# Side-chain substitutions in a minibinder against arsenate reductase

The starting design was a 68-residue, four-helix minibinder, modelled against a patch of loops and short helical stretches on an arsenate reductase of the glutaredoxin family.

Target sequence: MYGLGHCSTCQKAQAALEEAGWTVAFRDVQKEPLAQALRQRLADEWGDKIINRASLTWRGMSDDERATDPVTSMGEKPSVMKRPAIETGDLRLLGWTANVKRALDVPV

Starting binder: SPSDEEIARELYRKAREFIRNNPGLSAAEAAAGFQRQLDREGEDEIVDALDDDPSKVAMFEELKRELS

Folding the sequences together gives this model.
């Protein structure tokens, strides 16, 4: 699971997955050295969906800052990243939605 | 489905309502309490806009001045 360490959605997701029997490896994309390579992979996988354009940080950015590519934006302002990002076997999932919960056998 | 603008507008509307219902809280306390309320209500899209965002305390500082 990739996310931010203080994100309540990420914390709730991890707890729910562990209760459902998953072993969760959490990666804080703000704190760890591989952030650019991970950001590039997430941007390649998810495209436009990886950026939360409703976030207060994104909406406070200038037009020039908003035009910056997702890899740069997530590096400079990690709070704009859609989270959590979940990878297990062949599954690739983004966010903590009803569809994601069903895919992982977690109660909705 | 709601646009990003609609999500942000709804966030600000709910935040103002939260301040009116909780007038004794500091901006930091209001930001934390509001986030807990949104989580409890299952407002996932609005929570995602607010959660772990350093701007949320500044938003509540501005809104408290506006409503003072």
């Amino acid at each position: 699971m990739y996310g931010l360490g203080h994100c309540s959605t990420c914390q709730k997701a991890q707890a729910a997955l562990e209760e459902a029997g998953w072993t969760v490896a959490f990666r804080d994309v703000q704190k760890e050295p591989l952030a650019q390579a991970l950001r590039q992979r997430l941007a390649d996988e998810w495209g436009d969906k990886i950026i939360n354009r409703a976030s207060l940080t994104w909406r406070g950015m200038s037009d020039d800052e908003r035009a910056t590519d997702p890899v740069t934006s997530m590096g400079e302002k990690p709070s704009v990243m859609k989270r959590p990002a979940i990878e297990t076997g062949d599954l690739r999932l983004l966010g903590w939605t009803a569809n994601v919960k069903r895919a992982l056998d977690v109660p909705v | 489905s709601p646009s990003d603008e609609e999500i942000a507008r709804e966030l600000y509307r709910k935040a103002r309502e939260f301040i009116r219902n909780n007038p004794g809280l500091s901006a930091a306390e209001a930001a934390a309490g509001f986030q807990r309320q949104l989580d409890r209500e299952g407002e996932d899209e609005i929570v995602d806009a607010l959660d772990d965002d350093p701007s949320k305390v500044a938003m509540f500082e501005e809104l408290k001045r506006e409503l003072s």

The binder's first helix lay along target Arg53, Ala54, Leu56 and Arg59, and its second reached target Ser8 and Lys12. Binder Ala49, in the third helix, made a backbone-to-backbone hydrogen bond with target Leu56. The following loop met the target from His6 to Thr9, and the fourth helix rested on target Leu56 and Thr57.

All structures and effects on binding here were computed, not measured, and reflect how a structure prediction model judged the interface. Each variant was built on and compared with the best design so far, called the template.

## 1. Positions 49 and 55

The first variant had methionine in place of Ala49 and tryptophan in place of binder Ser55. Besides its backbone bond, the alanine had touched target Ala54, while the serine had rested on target Leu56. The variant ranked lower and could not be placed reliably on the target. Either larger side chain may have crowded this close approach.

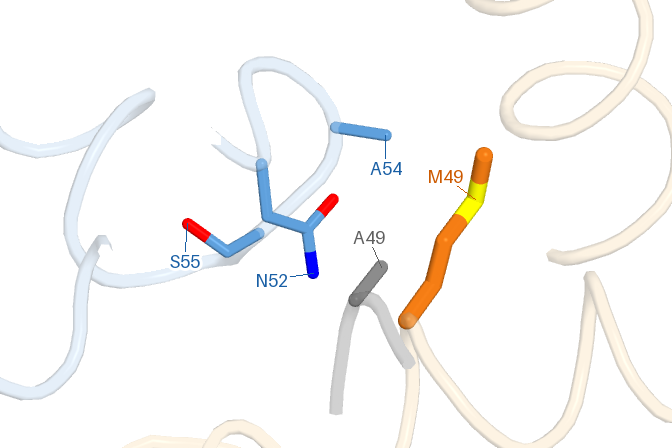
Methionine (orange) in place of Ala49 (gray), with target Asn52, Ala54 and Ser55 in blue. Throughout, dashed lines are the polar contacts of just the one model drawn; only those that persist from model to model count as bonds in the text.

## 2. Position 48

Glutamine went in place of Asp48, a third-helix residue that had only grazed target Thr9, Asn52, Lys82 and Arg83. The substitution was computed to be favorable and was kept. Gln48 lay against target Arg83 and hydrogen-bonded to its backbone, while binder Glu45 and Leu50 gained contacts with target Thr97 and Leu56, respectively. Despite the positive charges nearby, a neutral residue seemed to settle here more easily.

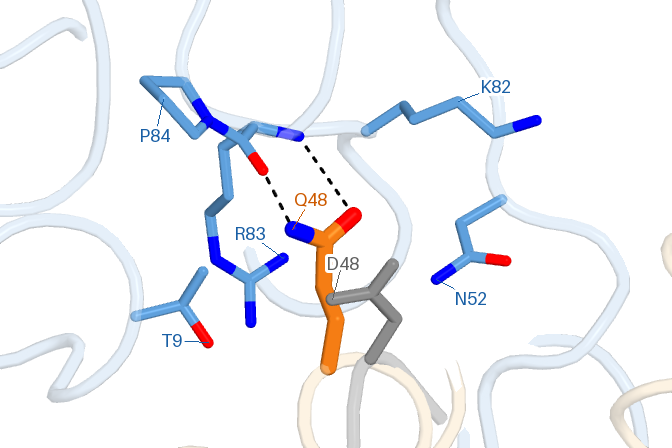
Glutamine in place of Asp48, with target Thr9, Asn52, Lys82, Arg83 and Pro84.

## 3. Positions 48, 54 and 55

This variant combined serine in place of Gln48 with isoleucine in place of both Pro54 and binder Ser55. The glutamine had held target Arg83, the proline had skimmed target Thr57 and Ser79, and the serine had touched target Leu56. Predicted affinity was lower. No dependable pose emerged, so the contacts could not show which substitution was responsible.

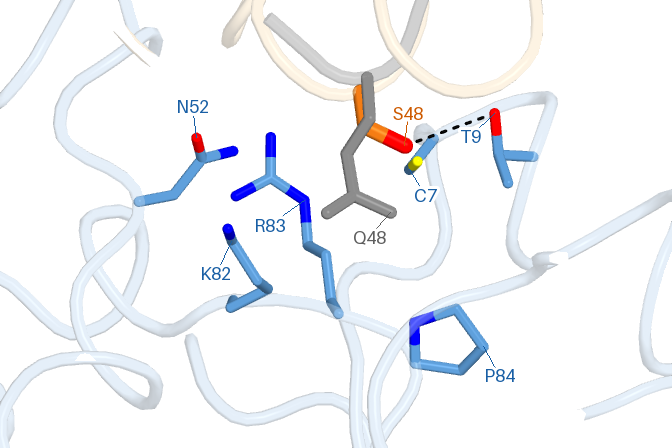
Serine in place of Gln48, with target Cys7, Thr9, Asn52, Lys82, Arg83 and Pro84.

## 4. Position 45

Lysine was tried in place of Glu45, which had leaned on target Thr97 from the third helix. This was expected to hurt, and the binder's placement became uncertain. The target face carried several lysines and arginines, so swapping a negative charge for a positive one plausibly introduced repulsion.

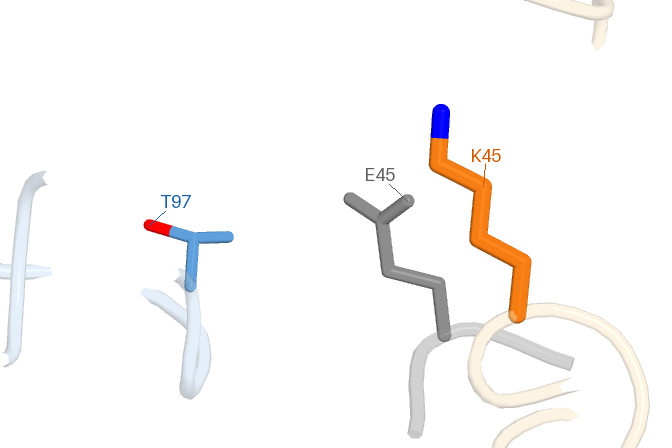
Lysine in place of Glu45, with target Thr97.

## 5. Positions 48, 53 and 54

Serine went in place of both Gln48 and Asp53, with isoleucine in place of Pro54. Gln48 had engaged target Arg83, and Pro54 had hardly reached the target. Asp53 had hydrogen-bonded to the backbone of target Leu56 and Thr57 and to the Thr57 side chain.

The result was a poorer predicted binder. Ser48 hydrogen-bonded to target Thr9 and, through its backbone, to Arg83, but Ser53 and Ile54 made no lasting contact. Binder Asp51 also lost its bonds to target Ser8. The lost aspartate bonds may have outweighed the gains.

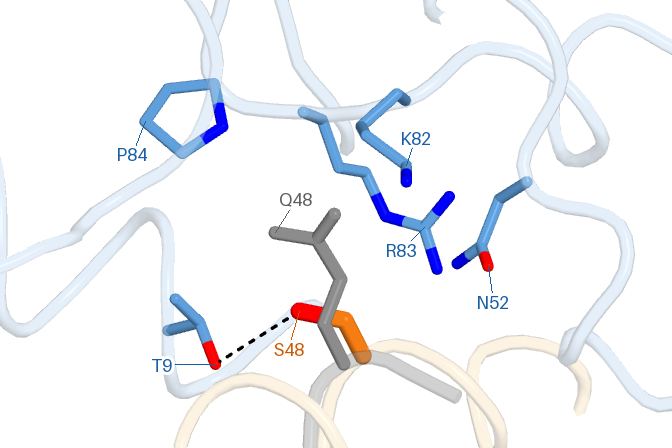
Serine in place of Gln48, with target Thr9, Asn52, Lys82, Arg83 and Pro84.

## 6. Positions 8 and 55

Next came threonine in place of Ala8 and leucine in place of binder Ser55. The alanine had touched target Ala54 and Arg59 from the first helix, and the serine had met target Leu56 from the fourth. The pair ranked higher and became the template.

Thr8 stayed against target Arg59 and Leu55 against target Leu56, from which binder Leu11 and Tyr12 drew back. Leucine probably offered that leucine a better hydrophobic partner, although neither substitution was tested alone.

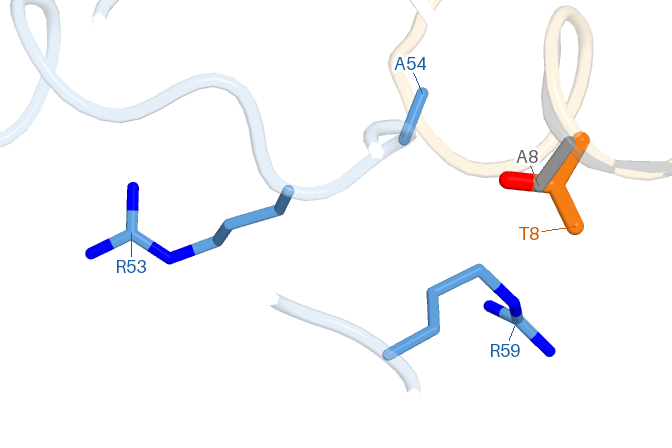
Threonine in place of Ala8, with target Arg53, Ala54 and Arg59.

## 7. Positions 12, 53 and 54

This variant had aspartate in place of Tyr12, proline in place of Asp53 and alanine in place of Pro54. Tyr12 had only brushed target Leu56. Asp53 had hydrogen-bonded to target Thr57 and Ser79, which Pro54 scarcely reached. Predicted affinity was higher, and all three were carried forward.

Asp12 formed a salt bridge with target Arg59, Pro53 lay near target His6, and Ala54 had no steady partner. Binder Asp44 left target Trp96 and Lys101 for Thr9. In the new template, binder Asp51 bonded to target Leu56, Thr57 and Ser79, much as Asp53 once had. Both the salt bridge and this rearrangement may have contributed.

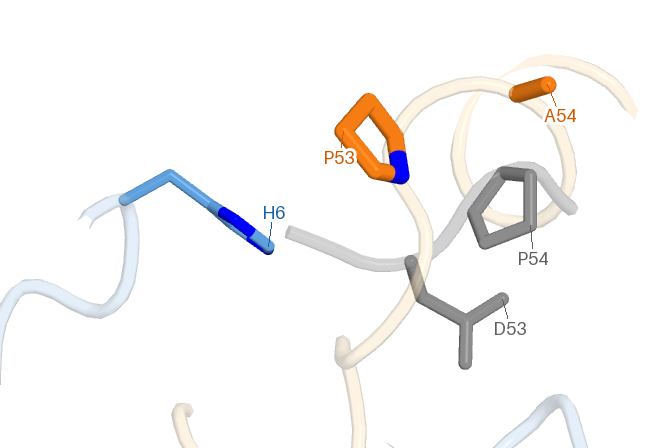
Proline in place of Asp53 and alanine in place of Pro54, with the old binder laid onto the new pose and target His6 drawn.

## 8. Positions 4 and 48

Threonine in place of Asp4 was paired with tryptophan in place of Gln48. Asp4 had bonded to the backbone of target Arg53 and formed a salt bridge with Lys82, while Gln48 had sat against target Thr9 and Arg83. The variant ranked far lower, with no trustworthy pose. Loss of the charge pair, the bulk of the indole ring, or both could explain this.

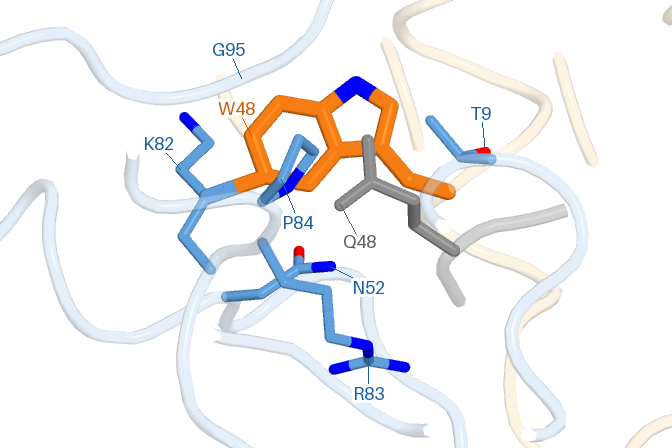
Tryptophan in place of Gln48, with target Thr9, Asn52, Lys82, Arg83, Pro84 and Gly95.

## 9. Positions 7 and 51

Valine went in place of Ile7, which had touched target Ala54, and alanine in place of Asp51. From its loop, that aspartate had hydrogen-bonded to the backbone of target Leu56 and Thr57 and to the Thr57 and Ser79 side chains. The combination was computed to be strongly unfavorable.

Val7 still reached target Ala54. Ala51 kept a backbone bond to target His6 and touched Cys7, but a methyl group could not replace the carboxylate's hydrogen bonds, making this the likelier cause.

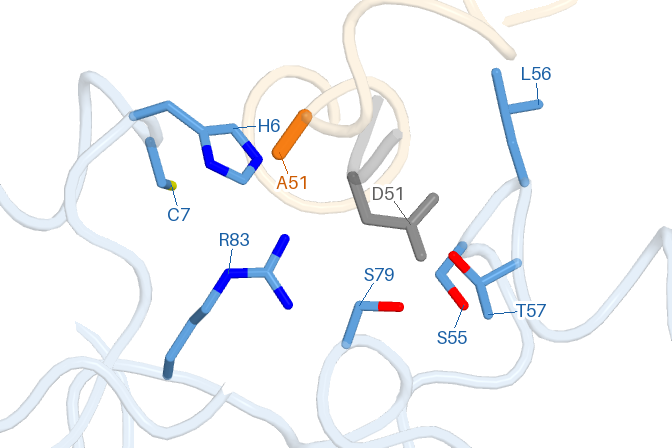
Alanine in place of Asp51, with target His6, Cys7, Ser55, Leu56, Thr57, Ser79 and Arg83.

## 10. Position 50

Isoleucine was put in place of Leu50, a loop residue resting on target Leu56. It gave a poorer predicted binder. Ile50 kept that contact, but neighboring Asp51 lost its bond to the target Leu56 backbone, and binder Asp44 lost one to target Thr9. Branching closer to the main chain may have nudged the loop out of position.

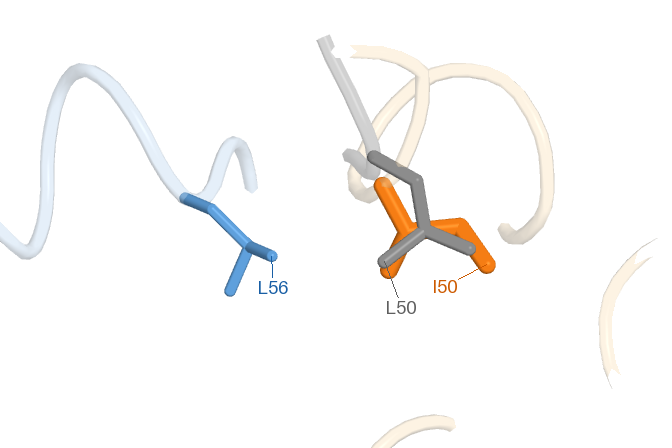
Isoleucine in place of Leu50, with target Leu56.

## 11. Position 39

Glycine went in place of Asp39, which had hydrogen-bonded to target Ser8 from the second helix. Predicted affinity was lower. Gly39 made no stable contact, and binder Asp44 also lost its hydrogen bonds to target Thr9. Besides removing a polar partner, glycine may have loosened the helix.

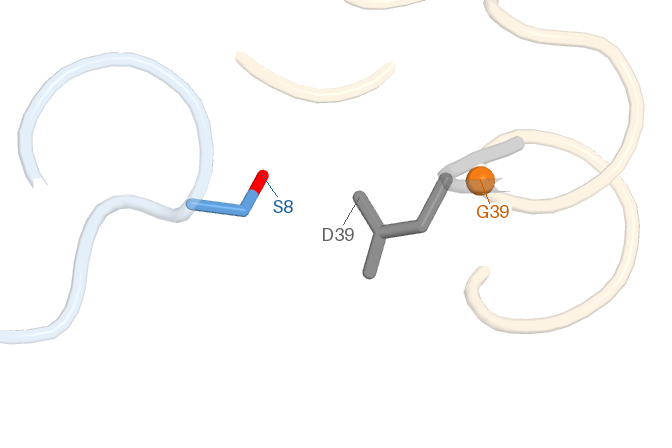
Glycine in place of Asp39, with target Ser8.

## 12. Position 56

This variant carried valine in place of binder Lys56, a fourth-helix residue at the fringe of target Leu56. The substitution was expected to help and joined the template.

Val56 itself still made only marginal contact. Elsewhere, binder Asp4 met target Ala54, Pro53 settled on target His6, and the Gln48 backbone bonded to target Asn52, while Thr8 eased off target Arg59. The benefit may therefore have come indirectly, through how the binder was seated.

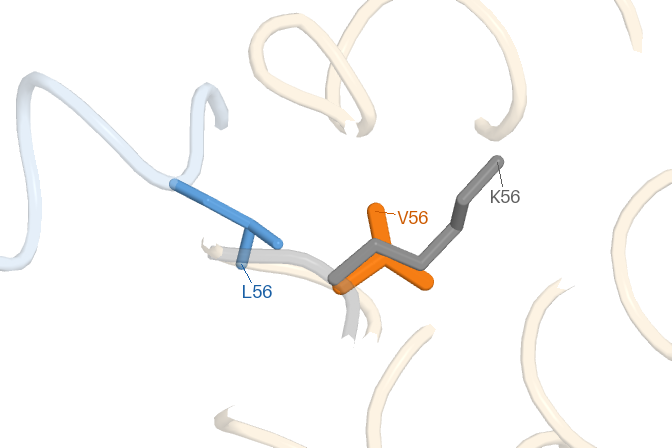
Valine in place of Lys56, with target Leu56.

## 13. Position 48

Tyrosine was tried in place of Gln48, whose main chain had bonded to target Asn52 and Arg83 and whose side chain had bonded to the Arg83 backbone. The variant ranked lower. Tyr48 retained the main-chain bonds and spread over target Thr9, Arg83 and Pro84, but lacked the side-chain bond. The ring may have been too bulky to fit comfortably despite its broader contact.

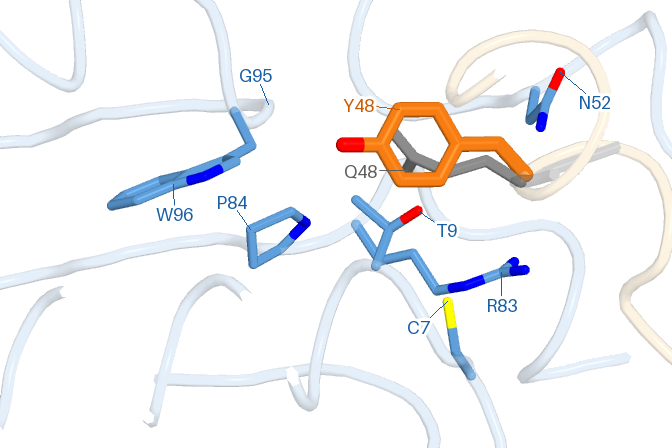
Tyrosine in place of Gln48, with target Cys7, Thr9, Asn52, Arg83, Pro84, Gly95 and Trp96.

## 14. Position 8

Isoleucine went in place of Thr8, by then only loosely associated with target Arg53, Ala54 and Arg59. Predicted affinity was about the same, so threonine stayed. Ile8 made firmer contact with target Ala54 and Arg59, but binder Asp4 lost its contact with Ala54 and its bond to the target Arg53 backbone. These effects may have cancelled.

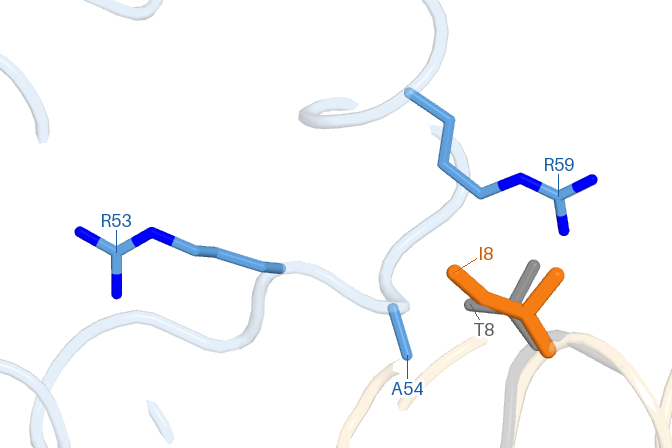
Isoleucine in place of Thr8, with target Arg53, Ala54 and Arg59.

## 15. Position 48

Asparagine in place of Gln48 shortened the amide side chain that had bonded to the target Arg83 backbone. The substitution was computed to be roughly neutral and was not kept. Asn48 preserved the bonds to target Asn52 and Arg83 and added one to Thr9, while binder Asp44 lost its own to that threonine. This looked like an even trade.

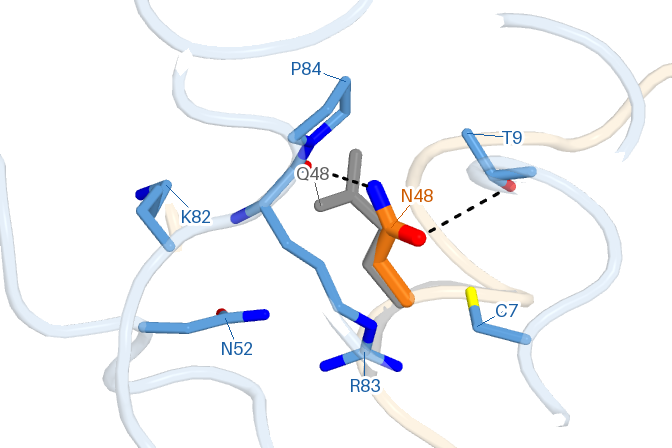
Asparagine in place of Gln48, with target Cys7, Thr9, Asn52, Lys82, Arg83 and Pro84.

## 16. Positions 39, 44 and 51

Lysine went in place of both Asp39 and Asp51, with alanine in place of Asp44. Asp39 had bonded to target Ser8, Asp44 to target Thr9 and Lys12, and Asp51 to target Leu56, Thr57 and Ser79. This was a much poorer predicted binder, and no convincing arrangement was found. Removing these acids and adding positive charge against a basic surface probably broke hydrogen bonds and created repulsion, though each substitution's share was unknown.

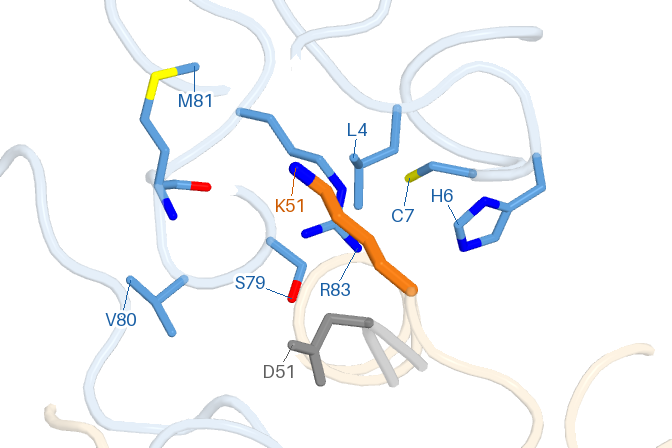
Lysine in place of Asp51, with the variant laid onto the earlier design's pose and target Leu4, His6, Cys7, Ser79, Val80, Met81 and Arg83 drawn.

## 17. Position 48

Valine was put in place of Gln48, which had lain against target Arg83 and bonded to its backbone. The variant ranked higher and became the template.

Val48 nestled against target Thr9 and Arg83 and kept the main-chain bonds to Asn52 and Arg83. Binder Thr8 also regained target Arg59. The glutamine's side-chain bond was apparently dispensable, and a compact nonpolar group seemed to fill the space better than an amide or a ring.

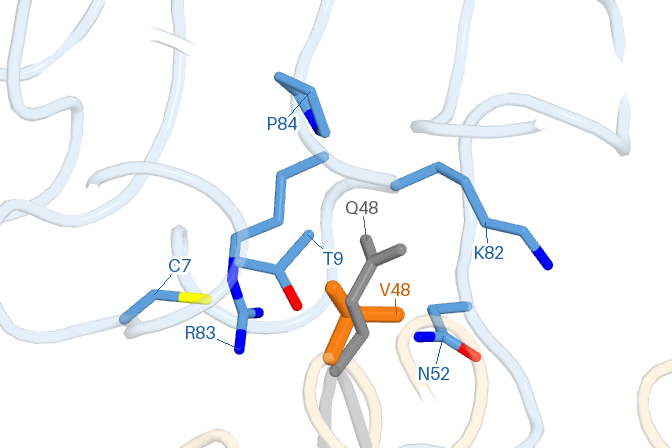
Valine in place of Gln48, with target Cys7, Thr9, Asn52, Lys82, Arg83 and Pro84.

## 18. Position 51

Threonine went in place of Asp51, the hydrogen-bond partner of target Leu56, Thr57 and Ser79. This was computed to be unfavorable. Thr51 still bonded to the target Thr57 side chain, but not to the target backbone or Ser79. Binder Val48 lost its bond to target Asn52, and Leu50 slipped off target Leu56. A hydroxyl seemingly could not stand in for a carboxylate, which can accept bonds from backbone amides and hydroxyls at once.

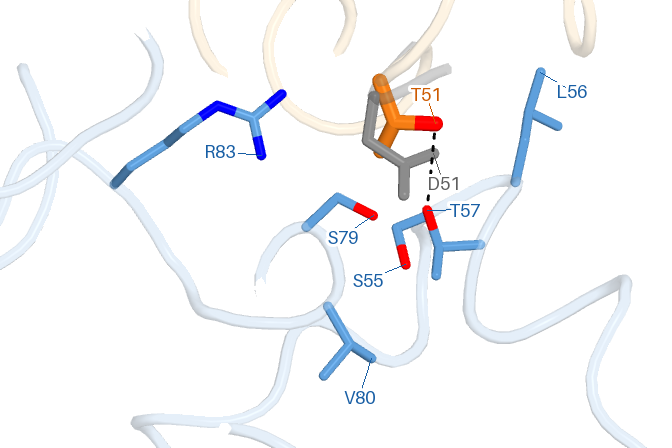
Threonine in place of Asp51, with target Ser55, Leu56, Thr57, Ser79, Val80 and Arg83.

## 19. Positions 8 and 53

This variant had methionine in place of Thr8 and asparagine in place of Pro53. The old residues had touched target Arg59 and His6, respectively. Predicted affinity was far lower.

Met8 stretched across target Ala54, Ser55 and Arg59, while Asn53 found no steady partner. Binder Asp4 lost its hydrogen bond to target Arg53 and its salt bridge with Lys82, and Ala49 came off target Ala54. Methionine may have displaced its neighbors, or losing proline may have loosened the start of the fourth helix.

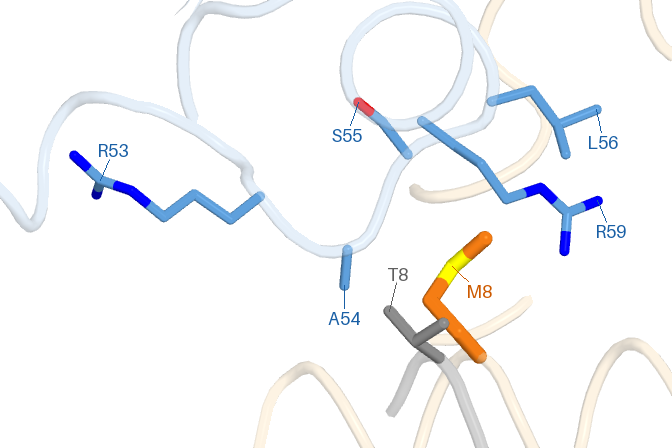
Methionine in place of Thr8, with target Arg53, Ala54, Ser55, Leu56 and Arg59.

## The final design and what the target wants

The best design was variant 17, which ranked far higher than the start and had a confidently predicted interface. It carried Thr8, Asp12, Val48, Pro53, Ala54, Leu55 and Val56 as its new residues.

Final binder: SPSDEEITRELDRKAREFIRNNPGLSAAEAAAGFQRQLDREGEDEIVVALDDPALVVAMFEELKRELS

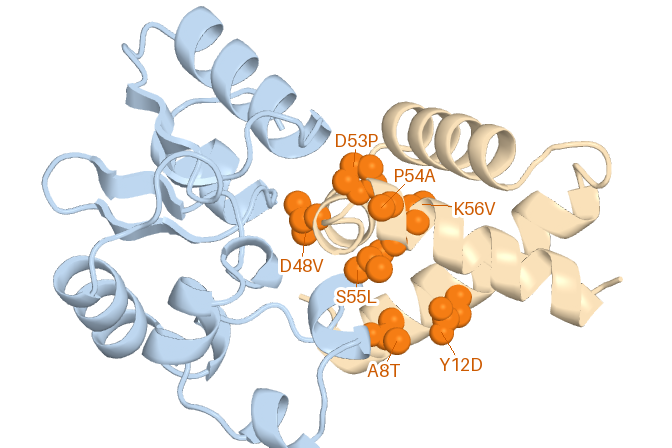
The whole final complex, with the target pale blue, the binder pale orange and the side chains that differ from the start as orange spheres.

The predictions favored aspartate at binder position 51, bonding to target Leu56, Thr57 and Ser79. They also favored a compact, uncharged residue at position 48, with valine the best tried and its main chain bonded to target Asn52 and Arg83. Acidic binder residues surrounded this center: Asp4 paired with target Lys82, Asp12 with target Arg59, Asp39 with target Ser8, and Asp44 with target Thr9 and Lys12.

The preferred surroundings for target Leu56 were nonpolar, supplied by binder Leu50, Leu55 and Val56 beside the backbone bond from Ala49. Binder Ile7 covered target Ala54, and Pro53 met target His6. Several of these positions were changed only in combination, so their individual value was less certain.

The predictions argued against lysine in place of interface acids, aromatic rings at position 48, isoleucine at 50, and loss of the carboxylate at 39 or 51. Larger side chains that touched more of the target brought no predicted gain when existing hydrogen bonds were lost in exchange.